Side-chain replacements in a minibinder against TATA-box-binding protein

The starting design was a 67-residue minibinder that laid two helices across the β-strands of TATA-box-binding protein from Methanomicrobiales. Helix 1 presented Phe14, Tyr17 and Phe21, and helix 2 presented Ile49, Leu52 and Phe56, with salt bridges around them. Nothing was tested at the bench: all structures and binding outcomes were computed.

Target sequence: MAYNILDTVKVENIVASVKLCDAIDLAAVSAKIPEADYNKRRFPGIVLRFDSPKVAALLFSSGKVVLTGAKHSDILKEGMQHLVRLMKEIGVEVPKNPGYSIQNIVTSAYVGKRINLNKIAMTLSFDKVEYEPEQFPGLVYRIENPKAVVLMFGSGKFIVTGSKNEEDAKSAVLKMYDILSEHGLV

Starting binder sequence: NKKEKLEEAKRKIFEEYGIIFANLLIEIDDGDDDDDKKKIEKKFRRKLIRALARYFGELEQKEKKLQ

Folding the sequences together gives this model.
């Protein structure tokens, strides 16, 4: 009865970026979109928060845009299409179908039982482990080839970040699970 | 309701996460060589991981209390 950790893998967030144009006049955009969040003291770009789909778009004066908050590629695509329509409505010239690139995927997984973070920290290579329970919950482990970071909680929950696609995130989950299994830590 | 509050909290943390990541992308473009880019990535990787640890650690404690 082998546990299959890959059945537990869930995409929690996708970060994508695109250069929509050569420059965006942030003040002009803010004047035309009342709900735009533009506070230069807090953040040098504009935050646009969409409801359908629930995606945030971060606009910079350079013409670069970052999308965050999507859990699926379809939602990300819908968010981009919404942004394109909005930019056209306010007179900003942008491509019809901008090519964006996925920069980061955050996934979760569950190892199936509680795990002992102190024992993990004592057993695994110190140069790949960061464990500072007084500063933050969880144990951080660095995975190579493909590069990723796994954040582990005592509950057995994994959070994987640093991957640019779901296949690499799943590979990191499997590597982490295999490492723990080889040492009797799961 | 409780499920809607949890989803709103997740939305807020991944907006924050996206902001941190956007700043990483801007600084990496400004980097001059591989050593600069590695330092920038390490700085922002730590920030990104701390945001996730705070959120998911707190979420698990709240879920225990709600059950």
């Amino acid at each position: 009865m082998a546990y299959n950790i890959l059945d537990t893998v869930k995409v929690e967030n996708i970060v994508a970026s695109v250069k929509l144009c050569d420059a965006i006049d942030l003040a002009a955009v803010s004047a035309k979109i009342p709900e735009a969040d533009y506070n230069k003291r807090r953040f040098p770009g504009i935050v646009l928060r969409f409801d359908s789909p629930k995606v945030a778009a971060l606009l910079f004066s350079s013409g670069k845009v970052v999308l965050t908050g999507a859990k699926h590629s379809d939602i990300l695509k819908e968010g981009m299409q919404h942004l394109v329509r909005l930019m056209k409505e306010i007179g900003v010239e942008v491509p019809k179908n901008p090519g964006y690139s996925i920069q980061n995927i955050v996934t979760s997984a569950y190892v199936g039982k509680r795990i002992n973070l102190n024992k993990i920290a004592m057993t695994l290579s110190f140069d790949k482990v960061e464990y500072e329970p007084e500063q933050f919950p969880g144990l951080v482990y660095r995975i190579e080839n493909p590069k990723a970071v796994v954040l582990m909680f005592g509950s057995g929950k994994f959070i994987v970040t640093g991957s640019k696609n779901e296949e690499d995130a799943k590979s990191a989950v499997l590597k982490m699970y295999d490492i723990l299994s080889e040492h009797g830590l799961v | 309701n409780k499920k809607e509050k949890l989803e709103e909290a997740k939305r807020k943390i991944f907006e924050e996460y996206g902001i941190i990541f956007a700043n990483l992308l801007i600084e990496i473009d400004d980097g001059d060589d591989d050593d600069d880019k590695k330092k920038i990535e390490k700085k922002f990787r730590r920030k990104l991981i701390r945001a996730l640890a705070r959120y998911f650690g707190e979420l698990e404690q709240k879920e225990k209390k709600l059950q």

Replacements, and the residues they replaced, belong to the binder; their contact partners belong to the target.

1. The first mutant combined Y17E, I19K and F21W. Tyr17 had hydrogen-bonded to target Asn104 and Thr161, Ile19 had touched Phe43 and Leu58, and Phe21 had rested on Val15, Gln103 and Asn104. Given these replacements, binding was expected to roughly equal that of the starting design, which was retained. Glu17 bonded to target Asn13 and Asn104, Lys19 kept only Phe43, and Trp21 preserved its predecessor's contacts. Gains and losses may have cancelled.

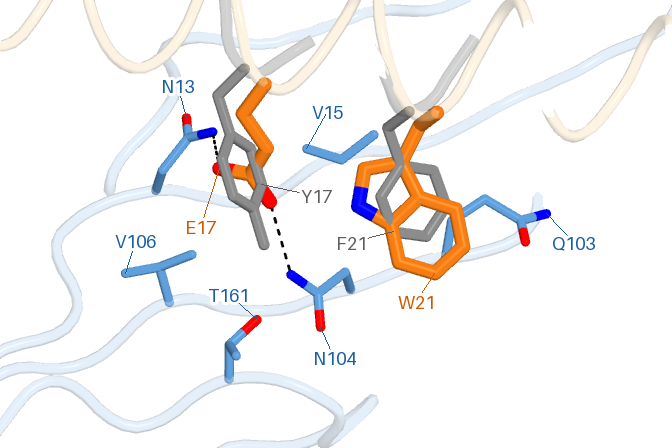
Y17E and F21W near target Asn13, Val15, Gln103 and Asn104, with old side chains gray, new ones orange and target residues blue. Here and below, any dashes link polar atoms that lie close in one sampled model; the description keeps to bonds found in a majority of the models.

2. K10R, R46N and F56N came next. Lys10 had paired with target Glu12, Arg46 had no stable partner, and Phe56 had lain against target Glu12, Phe153, Lys157 and Ile159. Predicted binding fell sharply, and the mutant could not be placed reliably. Losing the large nonpolar ring of Phe56 was a plausible but unproven cause.

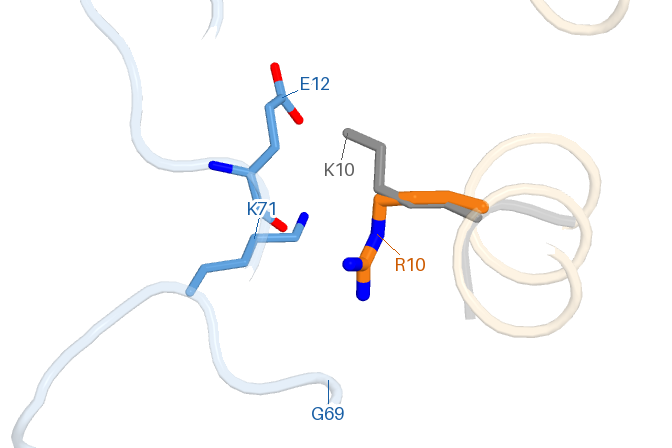
K10R, with the mutant laid onto the earlier design's pose, near target Glu12, Gly69 and Lys71.

3. E7R, F21V and R45Q altered Phe21 and two marginal contacts, Glu7 with target Lys71 and Arg45 with target Arg142 and Val149. The outcome was a predicted destabilization of the complex. Gln45 hydrogen-bonded to target Arg142, but Arg7 found no partner and Val21 no longer reached Gln103, suggesting that valine was too small there.

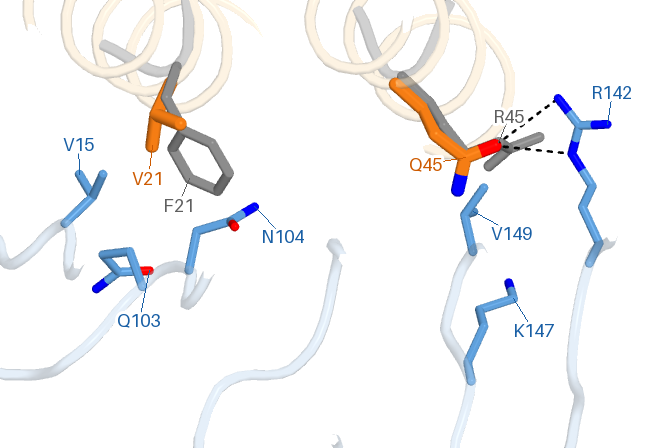
F21V and R45Q with target Val15, Gln103, Asn104, Arg142 and Val149.

4. I19E alone replaced the isoleucine lying on target Phe43 and Leu58. Carrying it, the modelled complex appeared more stable, and this became the best design so far. Glu19 kept both contacts and added a salt bridge to target Arg42. Its methylene groups probably preserved the packing while its carboxylate reached the neighbouring charge.

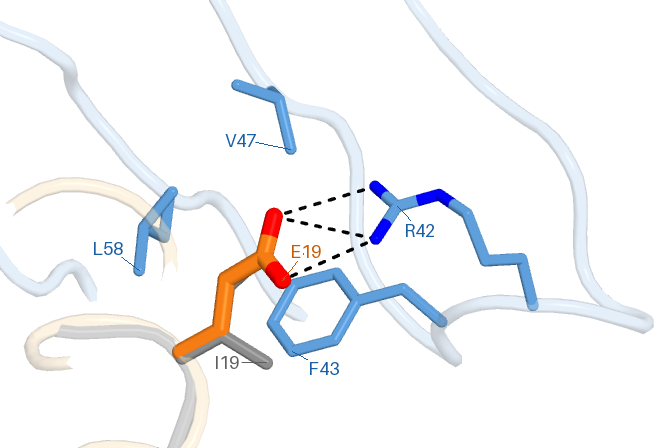
I19E among target Arg42, Phe43, Val47 and Leu58.

5. Y17E and F21W returned with I26E, at an isoleucine that had touched target Phe60. The mutant was expected to fall short of the best design so far. Glu26 hydrogen-bonded to target Ser62, but Glu17 gave up Val106 and Thr161, and binder Asp29 lost its salt bridge to target Lys64. Since Y17E had also appeared in a neutral mutant, it could not simply be blamed.

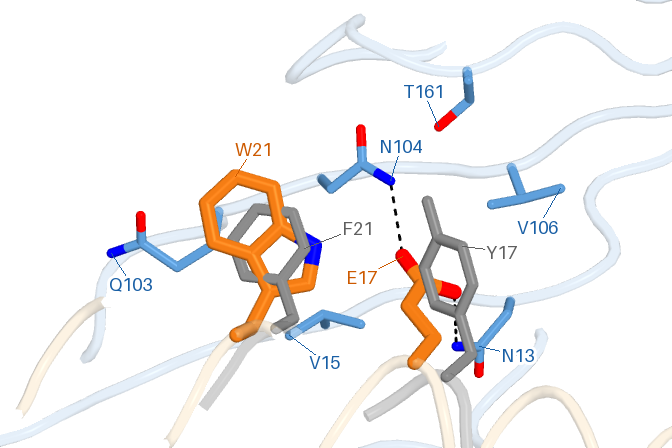
Y17E and F21W with target Asn13, Val15, Asn104, Val106 and Thr161.

6. E63R reversed the charge of a residue that only grazed target Ser155. Predicted binding went down. Arg63 lay near target Lys157, so repulsion between positive charges was the likely reason.

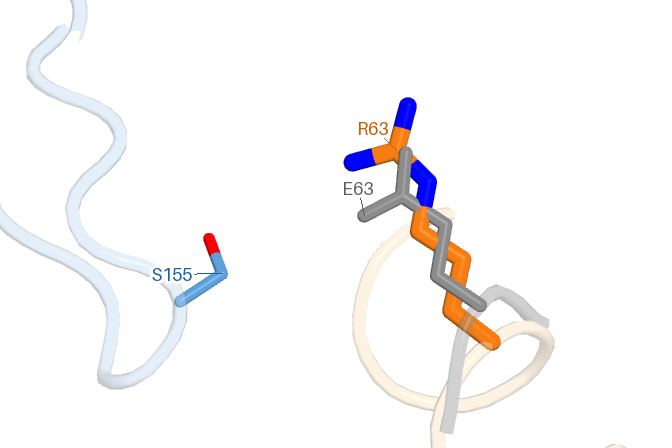
E63R beside target Ser155.

7. F21Y, L25H and F56W changed Phe21 and Leu25, both on target Gln103, and Phe56, on the patch around target Phe153. The complex was predicted to be strongly destabilized. Tyr21 hydrogen-bonded to target Gln103 but left Asn104, His25 made only glancing contact, and Trp56 lost Lys157. Poorer fit at several sites may have added up.

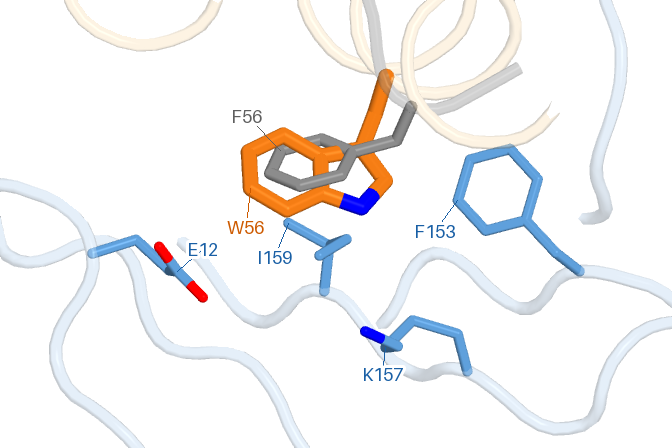
F56W against target Glu12, Phe153, Lys157 and Ile159.

8. F14L, F21E and A53Q were made together. Phe14 had covered target Glu12, Asn13 and Val106, with a backbone hydrogen bond involving Thr68; Phe21 had spanned Val15, Gln103 and Asn104; Ala53 had touched Phe136. The modelled complex appeared far less stable. Leu14 kept only target Asn13, and Glu21 lost Gln103. Although Gln53 reached target Val140 and Leu151, removing two aromatic rings probably cost more.

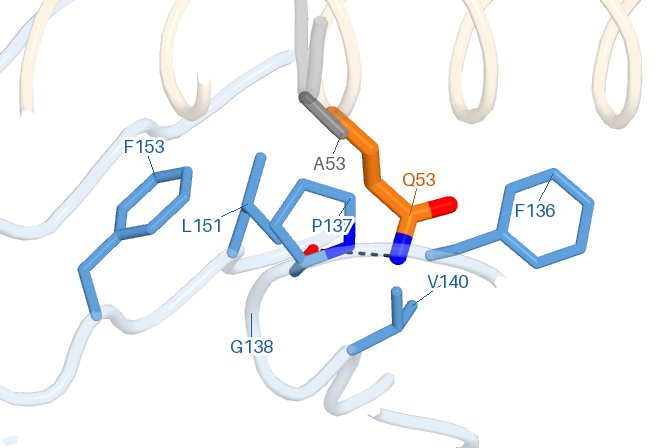
A53Q near target Phe136, Pro137, Val140 and Leu151.

9. R45E, A53L and R54K all lay in helix 2, where Arg45 had touched target Val149, Ala53 had touched Phe136, and Arg54 had no lasting contact. The mutant was expected to surpass the best design so far, and took its place. Glu45 formed a salt bridge with target Arg142, Leu53 nestled among Phe136, Gly138, Val140, Leu151 and Phe153, and Lys54 brushed Phe136. Charge pairing and fuller nonpolar packing could both have contributed.

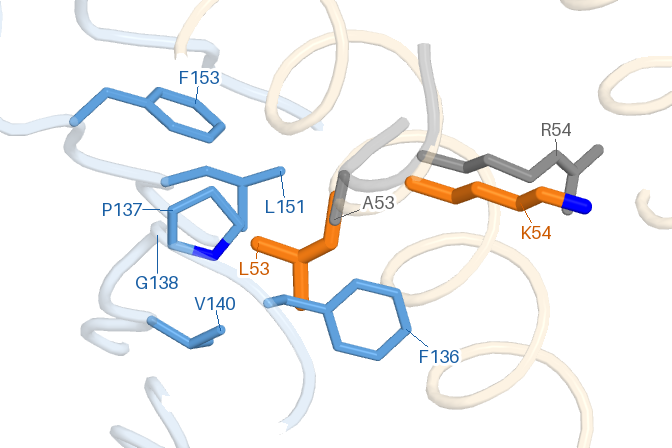
A53L and R54K with target Phe136, Gly138, Val140, Leu151 and Phe153.

10. E15T, E45G and L53V shortened Glu15 and Glu45, paired with target Arg49 and Arg142 respectively, and Leu53, in the hollow by target Phe136. Predicted binding dropped steeply. Thr15 hydrogen-bonded to target Arg49, Gly45 had no partner, and Val53 retained only Phe136 and Leu151. Lost salt bridges and an underfilled hollow were both credible causes.

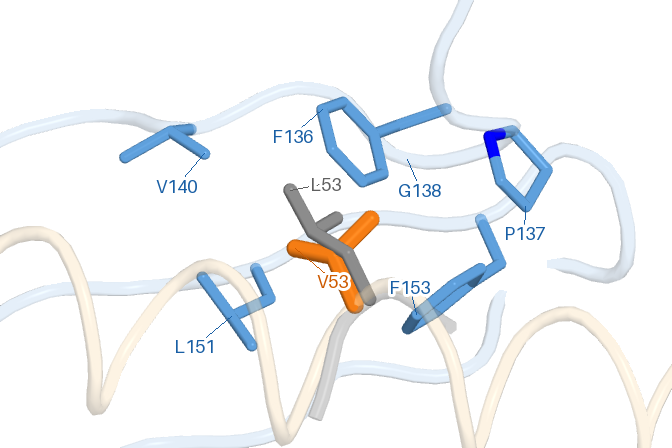
L53V beside target Phe136, Val140, Leu151 and Phe153.

11. K54V replaced a lysine that skimmed target Phe136. The predicted stability of the complex was essentially unchanged, and the lysine stayed. Val54 did pack against that ring, but this apparently peripheral contact added little.

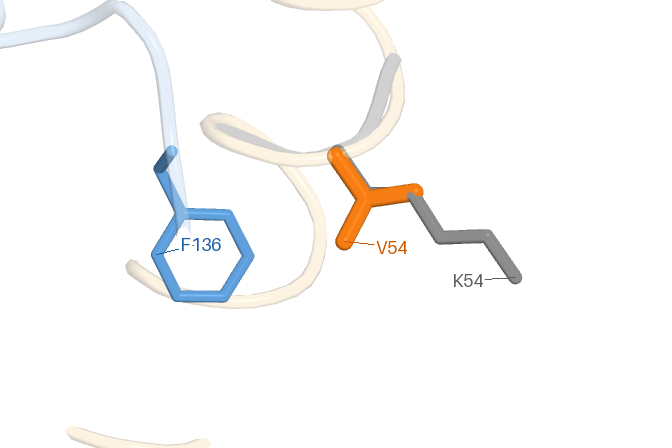
K54V next to target Phe136.

12. L52Y replaced the leucine seated on target Val106, Leu151 and Thr161. Carrying it, the modelled complex appeared much less stable. Tyr52 lost target Leu151, while binder Tyr17 lost both Val106 and its hydrogen bond to Thr161. The larger ring probably crowded a site shared by the two helices.

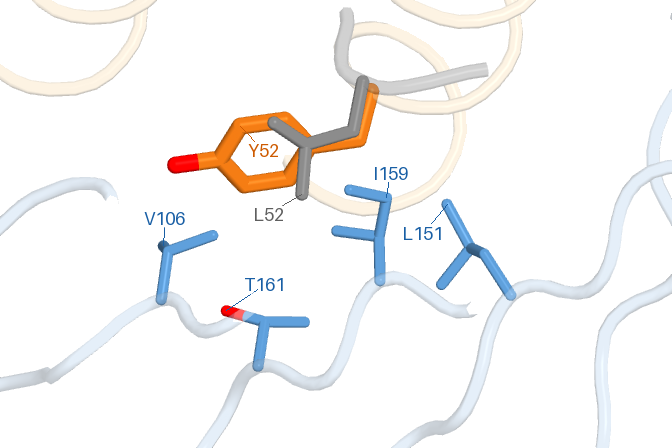
L52Y among target Val106, Leu151, Ile159 and Thr161.

13. F21W, G57A and K62L were combined. Phe21 had lain on target Val15, Gln103 and Asn104, Gly57 had grazed Pro137 and Phe153, and Lys62 had no regular partner. Binding was expected to exceed that of the best design so far, and all three replacements were carried forward. Trp21 kept the same partners, Ala57 packed against target Pro137, and Leu62 stayed out of contact. Alanine may also have steadied the helix, but no replacement could be credited individually.

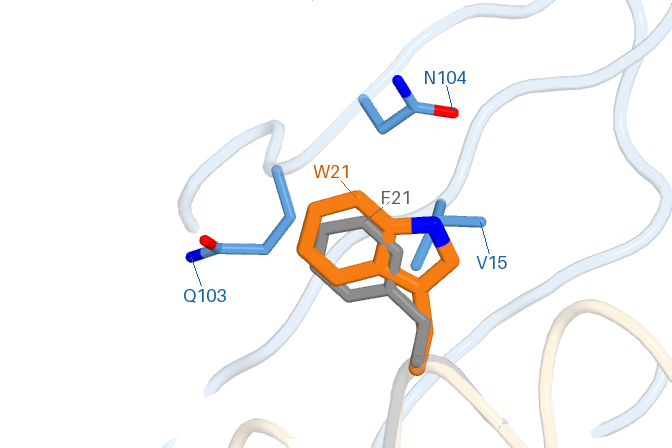
F21W over target Val15, Gln103 and Asn104.

14. L25Q, E45Y and L53K altered Leu25 on target Gln103, Glu45 at target Arg142, and Leu53 in its hollow. Predicted binding was far lower. Gln25 left target Gln103, and Tyr45 could not sustain the salt bridge. Lys53 paired with target Glu130 but lost Gly138 and Leu151, suggesting that a charge was a poor substitute for nonpolar filling.

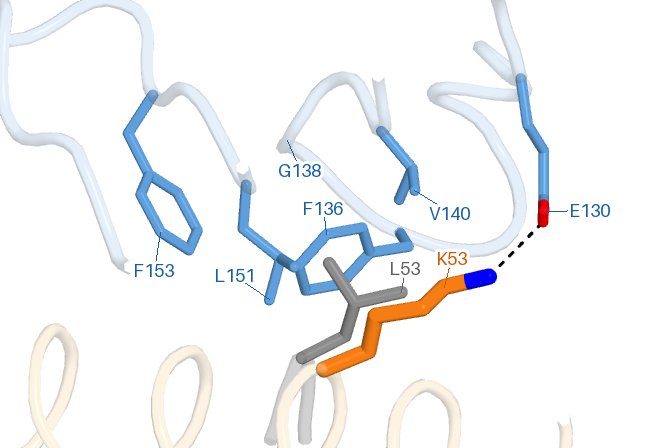
L53K with target Glu130, Phe136, Val140 and Leu151.

15. A22G, I26E and E41K changed Ala22 on target Phe60 and Val66, Ile26 on target Phe60 and Lys64, and the unengaged Glu41. The complex was predicted to be about equally stable, and the mutant was not adopted. Gly22 made only faint contact, Lys41 approached target Lys164, and binder Asp29 lost its salt bridge. New hydrogen bonds, from Glu26 to target Ser62 and backbone bonds involving target Lys64, may have compensated.

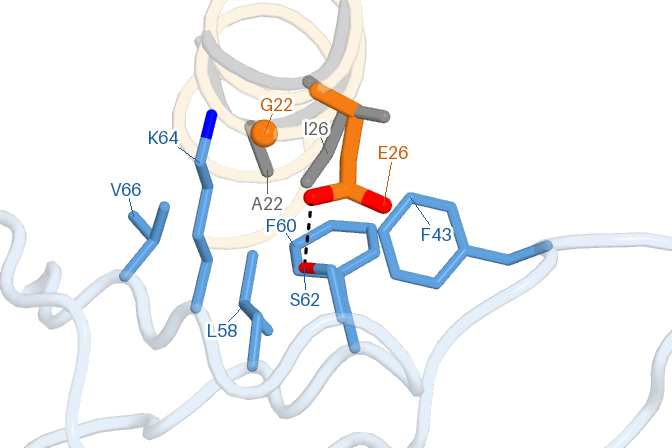
I26E and A22G near target Phe60, Ser62, Lys64 and Val66.

16. E7G, F14M and E60R replaced Glu7, by then paired with target Lys71, Phe14, on target Glu12, Asn13 and Val106, and Glu60, hydrogen-bonded to target Ser155. The modelled complex appeared less stable. Gly7 and Arg60 had no partners, and Met14 lost target Glu12 and Val106. Like leucine earlier, methionine seemed unable to cover the ring's footprint, though the polar losses may also have mattered.

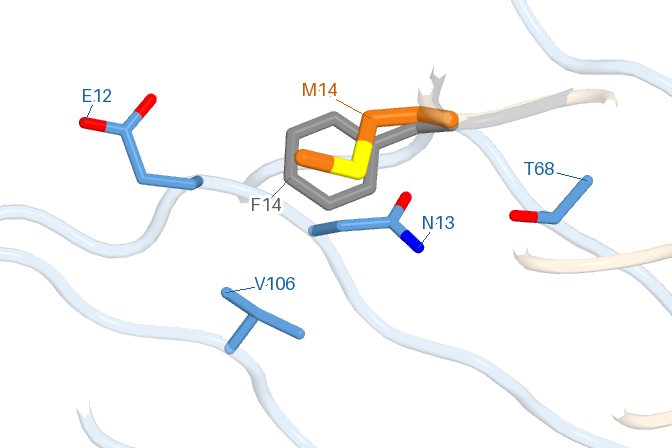
F14M with target Glu12, Asn13, Thr68 and Val106.

17. I26E, Y55G and K65R changed Ile26, on target Phe60 and Lys64, and two residues without persistent contacts. The mutant was expected to roughly match the best design so far, which was retained. Gly55 and Arg65 remained unengaged. Glu26 again bonded to target Ser62 while binder Asp29 lost target Lys64, apparently an even trade.

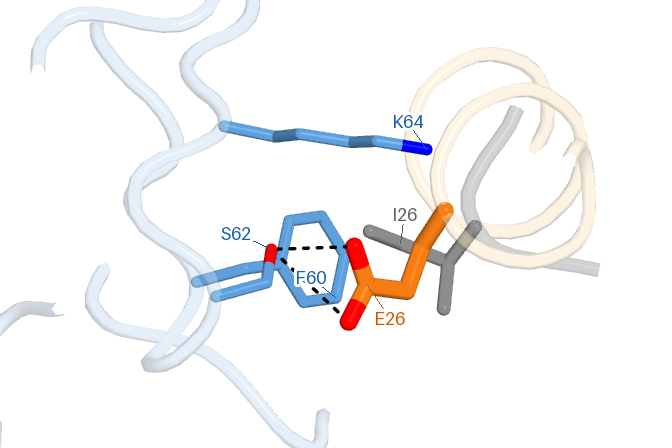
I26E beside target Phe60, Ser62 and Lys64.

The best design overall was mutant 13, carrying I19E, F21W, R45E, A53L, R54K, G57A and K62L. Its interface was modelled with confidence, and it was predicted to bind far better than the starting design.

Final binder sequence: NKKEKLEEAKRKIFEEYGEIWANLLIEIDDGDDDDDKKKIEKKFERKLIRALLKYFAELEQLEKKLQ

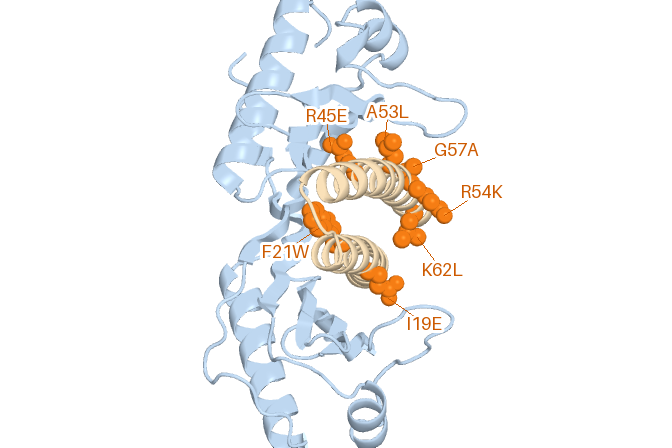
The final complex, with the target pale blue, the binder pale orange and side chains that differ from the start as orange spheres.

The predictions favored a closely fitted nonpolar core. On the binder, this meant phenylalanine at 14 and 56, tryptophan or phenylalanine at 21, and leucine at 52 and at 53, the latter filling the hollow by target Phe136, Val140 and Leu151. Tyr17, Leu25, Ile49 and Ala57 completed the surface. Around it, the models favored binder glutamates at 19, 45 and 15, facing target Arg42, Arg142 and Arg49, while positions 26 and 54 tolerated change. The clearest things to avoid were a bulky tyrosine at 52 and a positive charge at 63, near target Lys157. Smaller side chains at 14 and 21, and valine or polar residues at 53, were also disfavored, although that evidence came only from combined replacements.